# Antibody Fv variants against a phosphoserine phosphatase

The binder covered a largely helical surface of a phosphoserine phosphatase from unclassified Alphaproteobacteria, where a hydrophobic patch is bordered by aspartates and an arginine. All structures and binding effects described here were computed, not measured.

Target: MVADMDSTIIENECIDELADAIGVGDVVADITERAMRGELEFDAALRERVNLLTGMSEGDLQQVFDDRIRLTNGAREFVQTLSANGVTCVLVSGGFTFFTSRVAEAVGFKANHANILEIVDGTLTGKVVEPILGADAKVQTMRKYMADLGIEADEVVAIGDGANDIPMLKAAGTGIAFCPKPIAAAAADHVIEKRDLREALYILGYSDADIVS

Starting Fv: VH: DVQLQESGPSLVKPSQTLSLTCSVTGDSVSNDDWSWIRKFPGNRLEYMGFVSRSISPNYNPSLKSRISITRDTSKNQYYLDLNSVTTEDTATYYCANLQLGYWGQGTLVTVSA VL: DIVLTQSPATLSVTPGNSVSLSCRASQSVVILLHWYQQKSHESPRLLIKYASKLESGIPSRFSGSGSGTDFTLSINSVETEDFGMYFCQQYFGLRVTFGGGTKLEIK

Predicted starting complex, target first:
């Protein structure tokens, strides 16, 4: 199973929470909108947004995680039930390993993959560690785990919410759109409208008695 | 509307601690970032620091060894403590919310023997 | 620290004319630059946020432009109430600094 983090496993968009914490939320939102209109490439938009976070300390990142980031209802049950049934659960994000590593540990994912914020002397430099994981990174990660585990697409479940998850949702044998944007809903095999990840377990054929709590 | 009002001594002796209070009405000091700024004779503005809801207090590196900015949400106030003052610390002190553009009226503090 | 250099230090203008005030940063601040007006014995008044965003209640004759290192505050048809000090302020890297100011005075 491969899952997106932002707006799927957690309630939040981590880049927006960081930007809001230091008063640059409006500027970051403008960059995101320009990228969605095709005026900026993914890598360029990521670099511009991360540059605005310059000067935040590791302690500041931890405080944002502790104070603002919230697990989606049923996230632990979803991942732990799948893991107890022999499913390899992997967290993937266009965001940052500072957050994906902590979310993965809290929920019980086997692995996490995301971009790395450059930190020097405990402070963000405003740069992403190269190479940047591009727009296709979620699908590429999924294919890598398929090869490593010796499984085909029909043995893979993918879950996400947005347009950037569409390639992953289509490439998996079972693509689940979680409280999705309309374009991602149209691309998925299943749609969940209720903000509770236990709904994904019911789609996969689990009962209340099967759910790890 | 949000209003900020500085209070504290107008005269402080060298080597003492300058302590100022900002009283806030119309908003909570538990929200946003709340700053202290000073204006020297000759119209030079210097940012001193802020206390934040979301991150650790941020201080001007030139003052970091002498400054503390704290808040009391029950009184809806925030505070400036500047240790070991000299005559160079003579200035008009403002409390401000720089993101919203709200400033106090300012209080002149003279450091003199 | 990021140094903000304002020029000119003093600008004499006849009411009704238009003026431009310069603020140059020692390194890029992206668009994290604000403009303030301060009249004698008054607190600073926020005019422009994020280089170009006019604050509510500020007359439309004020406008801001620029990004990176070079920023401009423009006043179209200066009025007698506009005379005073003008400061730029930046916020990049959580390090707030102010410019030295430009005094706008009647010619």
């Amino acid at each position: 199973m491969v899952a997106d983090m932002d707006s799927t496993i957690i309630e939040n968009e981590c880049i927006d929470e960081l930007a809001d914490a230091i008063g640059v939320g409006d500027v970051v939102a403008d960059i995101t909108e320009r990228a969605m209109r095709g005026e900026l490439e993914f890598d360029a938009a990521l670099r511009e947004r991360v540059n605005l976070l310059t000067g935040m300390s590791e302690g500041d990142l931890q405080q944002v995680f502790d104070d603002r980031i919230r697990l989606t209802n049923g996230a632990r049950e979803f991942v732990q039930t799948l893991s107890a049934n022999g499913v390899t659960c992997v967290l993937v994000s266009g965001g940052f390993t500072f957050f994906t590593s902590r979310v993965a540990e809290a929920v019980g994912f086997k692995a996490n993959h995301a971009n790395i914020l450059e930190i020097v002397d405990g402070t963000l430099t405003g740069k992403v560690v190269e190479p940047i994981l591009g727009a296709d990174a979620k699908v590429q990660t999924m294919r890598k785990y398929m090869a490593d585990l010796g499984i085909e697409a029909d043995e893979v479940v993918a879950i996400g919410d947005g347009a950037n998850d569409i390639p992953m949702l289509k490439a998996a044998g079972t693509g689940i759109a979680f409280c999705p944007k309309p374009i991602a809903a149209a691309a998925a095999d299943h749609v969940i409208e209720k903000r509770d990840l236990r709904e994904a377990l019911y789609i996969l054929g689990y009962s209340d008695a099967d759910i790890v709590s | 509307d949000v209003q900020l009002q500085e209070s504290g001594p107008s005269l402080v002796k060298p080597s003492q601690t300058l302590s100022l209070t900002c009283s806030v009405t119309g908003d909570s000091v538990s929200n946003d970032d709340w700053s202290w700024i000073r204006k020297f004779p000759g119209n030079r503005l210097e940012y001193m620091g802020f206390v934040s809801r979301s991150i650790s207090p941020n201080y001007n590196p030139s003052l970091k060894s002498r400054i503390s900015i704290t808040r009391d949400t029950s009184k809806n106030q925030y505070y400036l403590d500047l240790n070991s003052v000299t005559t160079e610390d003579t200035a008009t002190y403002y409390c401000a919310n720089l993101q919203l553009g709200y400033w106090g009226q300012g209080t002149l503090v003279t450091v003199s023997a | 620290d990021i140094v903000l250099t304002q020029s000119p230090a003093t600008l004499s203008v006849t009411p009704g004319n238009s003026v431009s005030l310069s603020c140059r940063a020692s390194q890029s601040v992206v668009i994290l630059l604000h403009w303030y007006q301060q009249k004698s014995h008054e607190s600073p008044r926020l005019l422009i946020k994020y280089a170009s965003k006019l604050e509510s209640g500020i007359p439309s004759r004020f406008s801001g432009s620029g990004s990176g290192t070079d920023f401009t505050l423009s006043i179209n048809s200066v009025e007698t109430e506009d005379f005073g000090m003008y400061f730029c302020q930046q916020y990049f890297g959580l390090r707030v600094t102010f410019g030295g100011g430009t005094k706008l005075e009647i010619k």

Numbering is sequential along each chain. Binder residues are marked HC (heavy chain) or LC (light chain); unmarked residues belong to the target. Initially, HC CDR-H2 lay against Ala21, Ile22, Asp60 and Arg68, while the LC loops covered Ile22 to Val27 and Asn51 to Met56. Each mutant was built from and compared with the baseline, the best design up to that point.

## 1. HC Ser56 to Gly

When introduced into this binder, HC Ser56 to Gly severely impaired predicted binding. The serine, in CDR-H2, had made a backbone hydrogen bond to Asp60, and the mutant had no reliable pose. Glycine retains the backbone groups, so added loop flexibility may have been responsible.

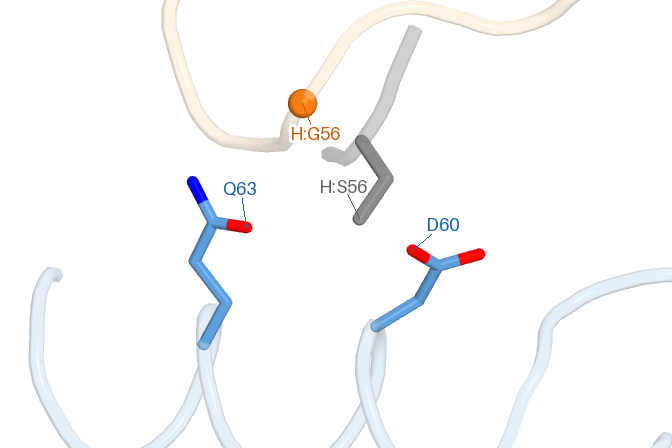
HC Ser56 to Gly, overlaid on the baseline pose near Asp60 and Gln63, with the old side chain gray, the new residue orange and target residues blue. Each close-up shows one of several predicted models, with close polar atoms joined by dashes; some don't hold up in repeat predictions, and the text doesn't count them.

## 2. LC Tyr50 to Glu

With LC Tyr50 swapped to Glu, modelled binding was badly compromised. This CDR-L2 tyrosine had hydrogen-bonded to the Gly23 backbone and rested on Val27. The mutant could not be placed confidently, perhaps because a carboxylate covers valine poorly and would be repelled by nearby Asp26.

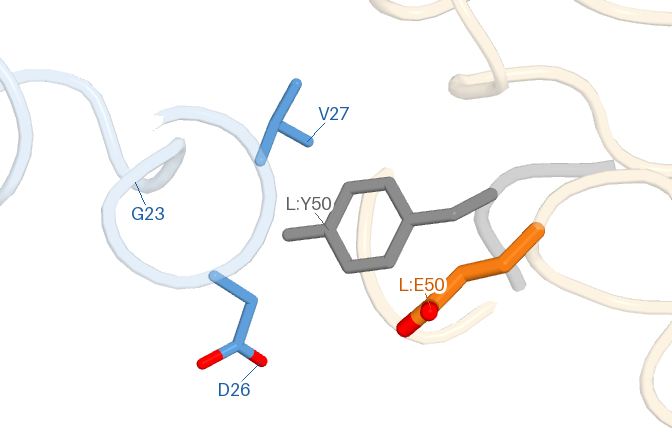
LC Tyr50 to Glu, with target Gly23, Asp26 and Val27.

## 3. HC Ser52 to Asn, HC Ser56 to Val and LC Phe92 to Ser

With these swaps, the mutant ranked far below the baseline in predicted binding. HC Ser52 had only grazed Ala21, but HC Ser56 had bonded to Asp60, and LC Phe92 in CDR-L3 had packed against Asn51 and Thr54. No dependable pose emerged, and the effects could not be separated.

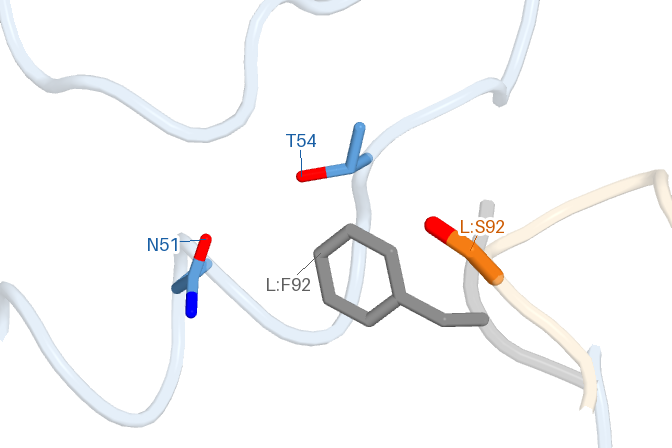
LC Phe92 to Ser, overlaid on the baseline pose beside target Asn51 and Thr54.

## 4. HC Asp33 to Phe

Introducing HC Asp33 to Phe improved predicted binding. The aspartate in CDR-H1 had made no stable target contact, whereas phenylalanine packed against Ala21, Ile22 and Gly23. The ring probably buried nonpolar surface that a charged group could not use. This mutant became the baseline.

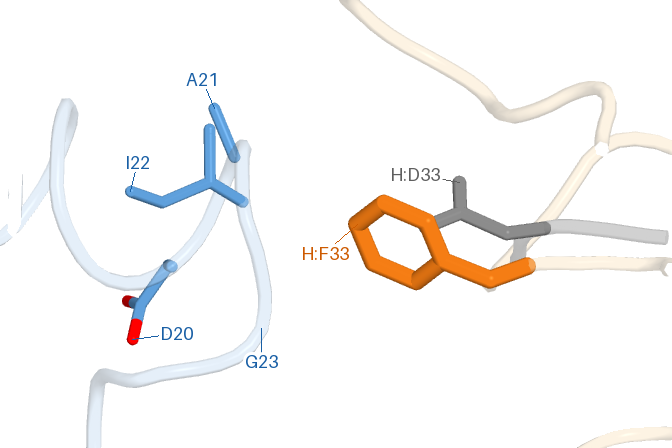
HC Asp33 to Phe, with target Asp20, Ala21, Ile22 and Gly23.

## 5. LC Leu94 to Tyr

In this binder, LC Leu94 to Tyr impaired predicted binding. The CDR-L3 leucine had touched both Ile22 and Met56; tyrosine kept only Ile22. HC Ser56 also lost its bond to Asp60, although HC Ser54 gained a backbone hydrogen bond to Gln63 and HC Ile55 reached Ala21. The larger ring may have shifted the fit, and it was not retained.

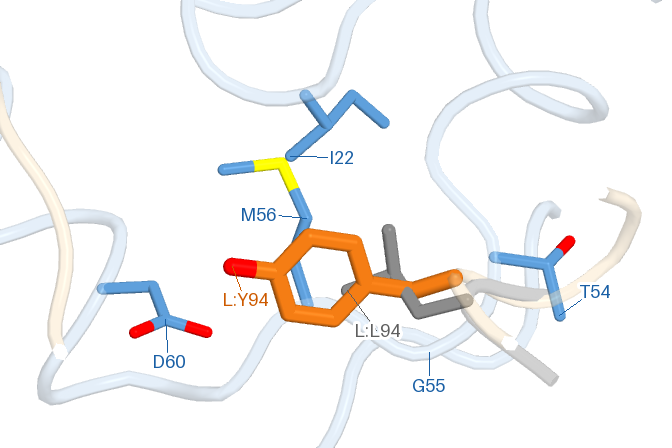
LC Leu94 to Tyr, with target Ile22, Thr54, Gly55, Met56 and Asp60.

## 6. HC Ser52 to Ala, HC Ser54 to Tyr and LC Arg95 to Gln

When these swaps were made, modelled binding improved. HC Tyr54 kept the serine's hydrogen bond and packing with Arg68 and also reached Asp67, while HC Arg53 no longer lay near the like-charged Arg68. HC position 52 and LC position 95 had no lasting target contact before or after. No swap could be credited individually, and all three entered the baseline.

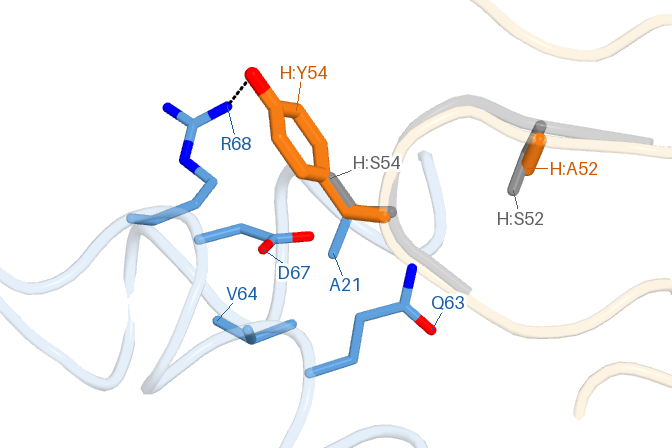
HC Ser54 to Tyr and HC Ser52 to Ala, with target Ala21, Gln63, Val64, Asp67 and Arg68.

## 7. HC Arg53 to Gly and LC Ile31 to Leu

Carrying this pair, the mutant ranked below the baseline in predicted binding. HC position 53 merely brushed Gln63 in both designs. In CDR-L1, LC Ile31 had packed against Val27, a contact that leucine did not hold. Altered branching may have mattered, as may a looser CDR-H2 containing glycine.

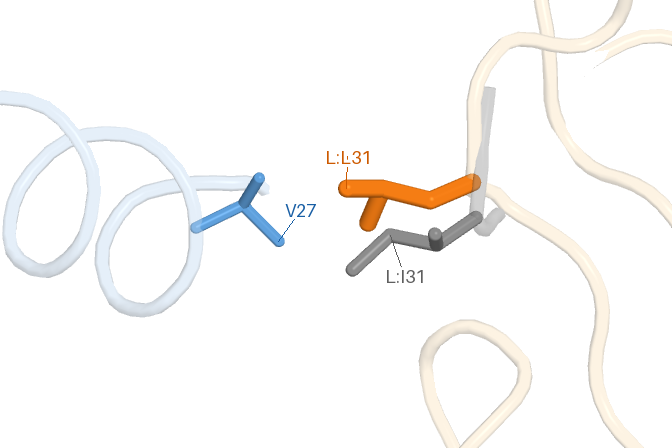
LC Ile31 to Leu, with target Val27.

## 8. HC Phe33 to Asp

Introducing HC Phe33 to Asp caused a steep decline in predicted binding. The reversion removed the ring covering Ala21, Ile22 and Gly23 and left no credible pose. This supported a preference for nonpolar packing there, although the contacts did not explain why the starting design had bound in the model with the same aspartate.

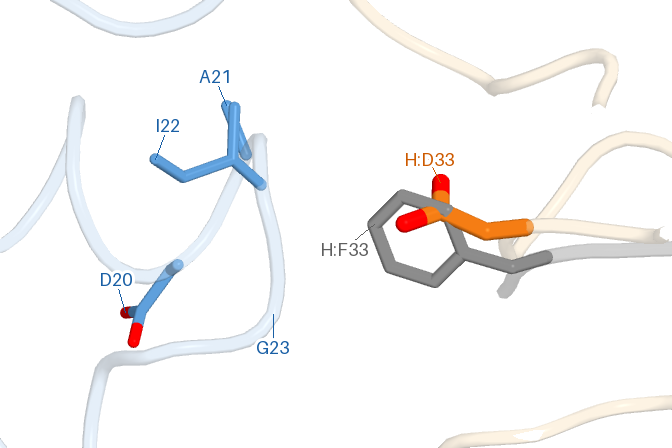
HC Phe33 to Asp, with target Asp20, Ala21, Ile22 and Gly23.

## 9. LC Leu32 to Ala, LC Tyr91 to Ala and LC Gly93 to Asp

Together, these swaps greatly impaired predicted binding. LC Leu32 had contacted Val24 and Leu52, LC Tyr91 had packed on Ile22 and hydrogen-bonded to its backbone, and LC Gly93 had skimmed Thr54 and Gly55. The mutant lacked a reliable pose. Lost packing and a new charge in tight quarters were both plausible causes.

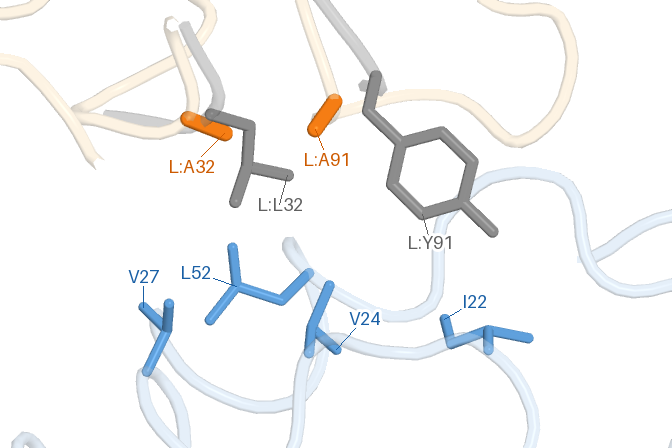
LC Leu32 to Ala and LC Tyr91 to Ala, overlaid on the baseline pose with target Ile22, Val24, Val27 and Leu52.

## 10. HC Phe33 to Tyr and LC Leu94 to Ala

Once both swaps were made, modelled binding was severely compromised. HC Phe33 had covered Ala21 to Gly23, and LC Leu94 had contacted Ile22, Gly55 and Met56. The mutant's position was uncertain. Either the added hydroxyl or the shortened side chain could have disturbed packing around Ile22.

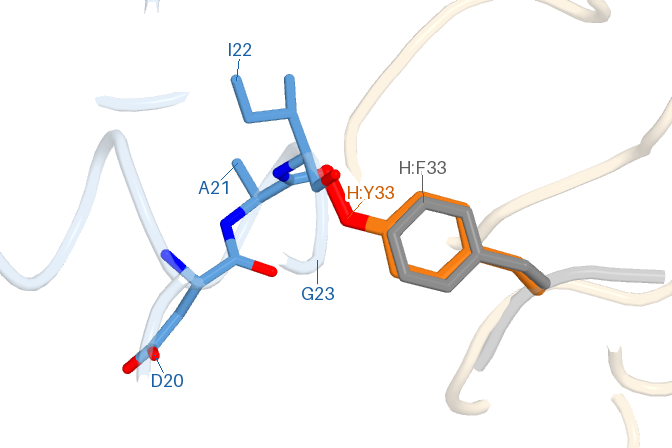
HC Phe33 to Tyr, with target Asp20, Ala21, Ile22 and Gly23.

## 11. HC Tyr54 to Ser and LC Glu55 to Met

With these swaps, the mutant ranked above the baseline in predicted binding, and replaced it. HC Ser54 gave up Asp67 but still packed against and hydrogen-bonded to Arg68. Neither residue at LC position 55 steadily contacted the target. HC Gln99 gained packing on Gly23 and LC Tyr50 on Asp26, while HC Arg53 again approached Arg68. Removing a negative charge may have suited this acidic surface, but that swap was not isolated.

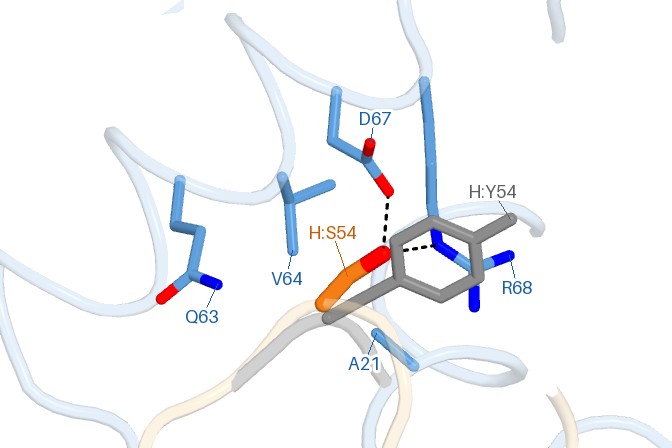
HC Tyr54 to Ser, with target Ala21, Gln63, Val64, Asp67 and Arg68.

## 12. HC Ser56 to Leu and LC Leu94 to Ser

Introducing this pair produced a large drop in predicted binding. It replaced both the serine bonded to Asp60 and the leucine lying on Ile22, Gly55 and Met56, and no convincing pose remained. A small polar residue probably covered that patch poorly, though either swap could have been responsible.

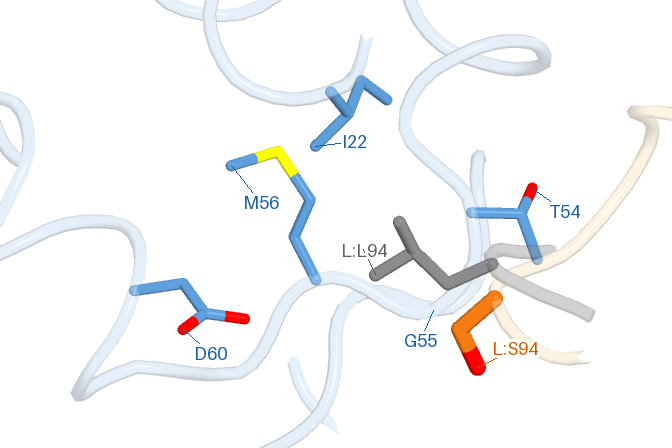
LC Leu94 to Ser, overlaid on the baseline pose with target Ile22, Thr54, Gly55, Met56 and Asp60.

## 13. HC Ile55 to Ala, LC Ile31 to Val and LC Tyr50 to Leu

In combination, these swaps strongly impaired predicted binding. HC Ile55 had packed against Ile22 and Asp60, whereas alanine only grazed Asp60. LC Val31 and LC Leu50 both kept Val27, but the latter lost Asp26. Packing also disappeared between HC Ser54 and Arg68 and between HC Gln99 and Gly23, as did the LC Tyr91 hydrogen bond to Ile22. The smaller side chains appeared collectively to loosen the interface.

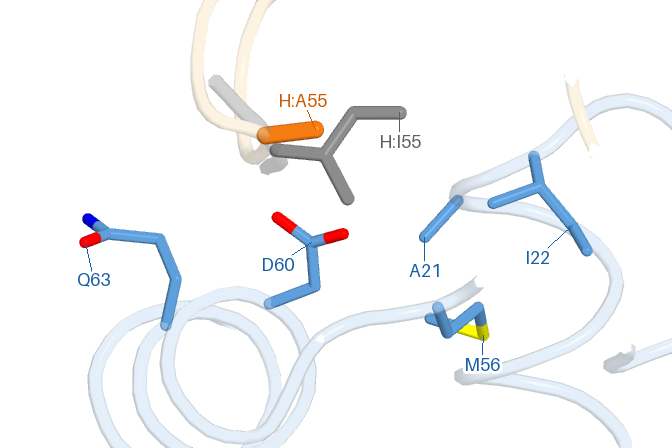
HC Ile55 to Ala, with target Ala21, Ile22, Met56, Asp60 and Gln63.

## 14. HC Ser56 to Leu and LC Leu32 to Phe

When both swaps were made, modelled binding was heavily compromised. HC Ser56 had bonded to Asp60, and LC Leu32 in CDR-L1 had sat against Val24 and Leu52. The mutant could not be positioned reliably; extra bulk at either site might have interfered.

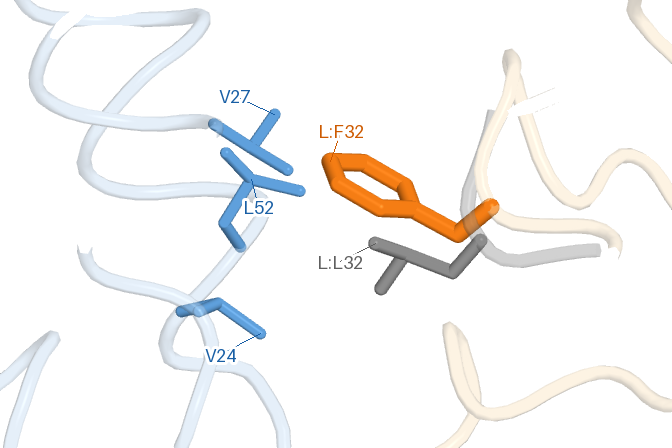
LC Leu32 to Phe in the double mutant, overlaid on the baseline pose with target Val24, Val27 and Leu52.

## 15. LC Leu32 to Phe

With LC Leu32 to Phe alone, the mutant ranked far below the baseline in predicted binding. This swap was therefore enough to leave the pose unresolved. The space against Val24 and Leu52 probably fitted leucine but not a rigid aromatic ring.

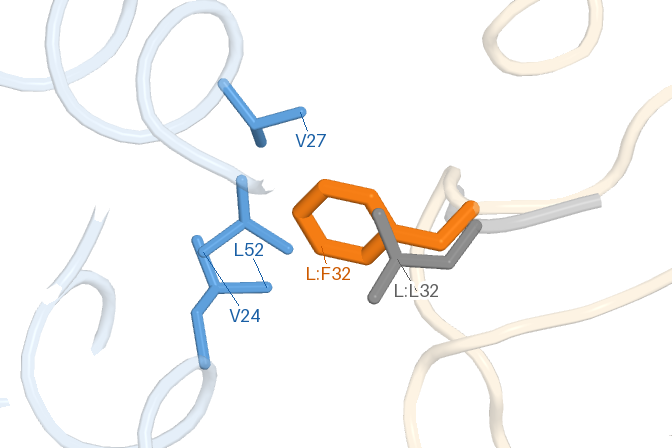
LC Leu32 to Phe, overlaid on the baseline pose with target Val24, Val27 and Leu52.

## The final design

Mutant 11 was the best design, with a confidently modelled interface and far better predicted binding than the start. It carried HC Asp33 to Phe, HC Ser52 to Ala, LC Glu55 to Met and LC Arg95 to Gln.

Final Fv: VH: DVQLQESGPSLVKPSQTLSLTCSVTGDSVSNDFWSWIRKFPGNRLEYMGFVARSISPNYNPSLKSRISITRDTSKNQYYLDLNSVTTEDTATYYCANLQLGYWGQGTLVTVSA VL: DIVLTQSPATLSVTPGNSVSLSCRASQSVVILLHWYQQKSHESPRLLIKYASKLMSGIPSRFSGSGSGTDFTLSINSVETEDFGMYFCQQYFGLQVTFGGGTKLEIK

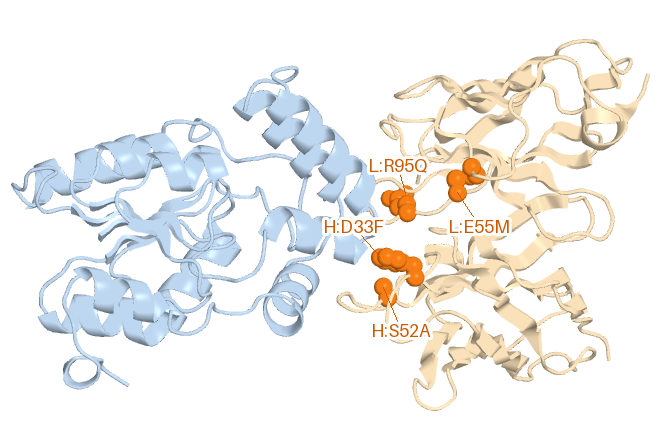
The final complex, with the target pale blue, the binder pale orange and side chains differing from the start as orange spheres.

## What the predictions favored

The predictions favored close nonpolar packing around Ile22, supplied by HC Phe33, HC Ile55, LC Leu94 and LC Tyr91, which also bonded to its backbone. HC Phe33 was the only improvement shown in isolation. Aliphatic LC Val30, Ile31 and Leu32 covered Val24, Val27 and Leu52, flanked by aromatic LC Tyr50 and Phe92. At the polar edge, the models favored HC Ser56 beside Asp60, and either serine or tyrosine at HC position 54 could hydrogen-bond to Arg68.

Single swaps argued against acidic residues at HC 33 and LC 50, aromatic rings at LC 32 and LC 94, and glycine at HC 56. Shortening the hydrophobic contact residues was also disfavored, though only in combined mutants.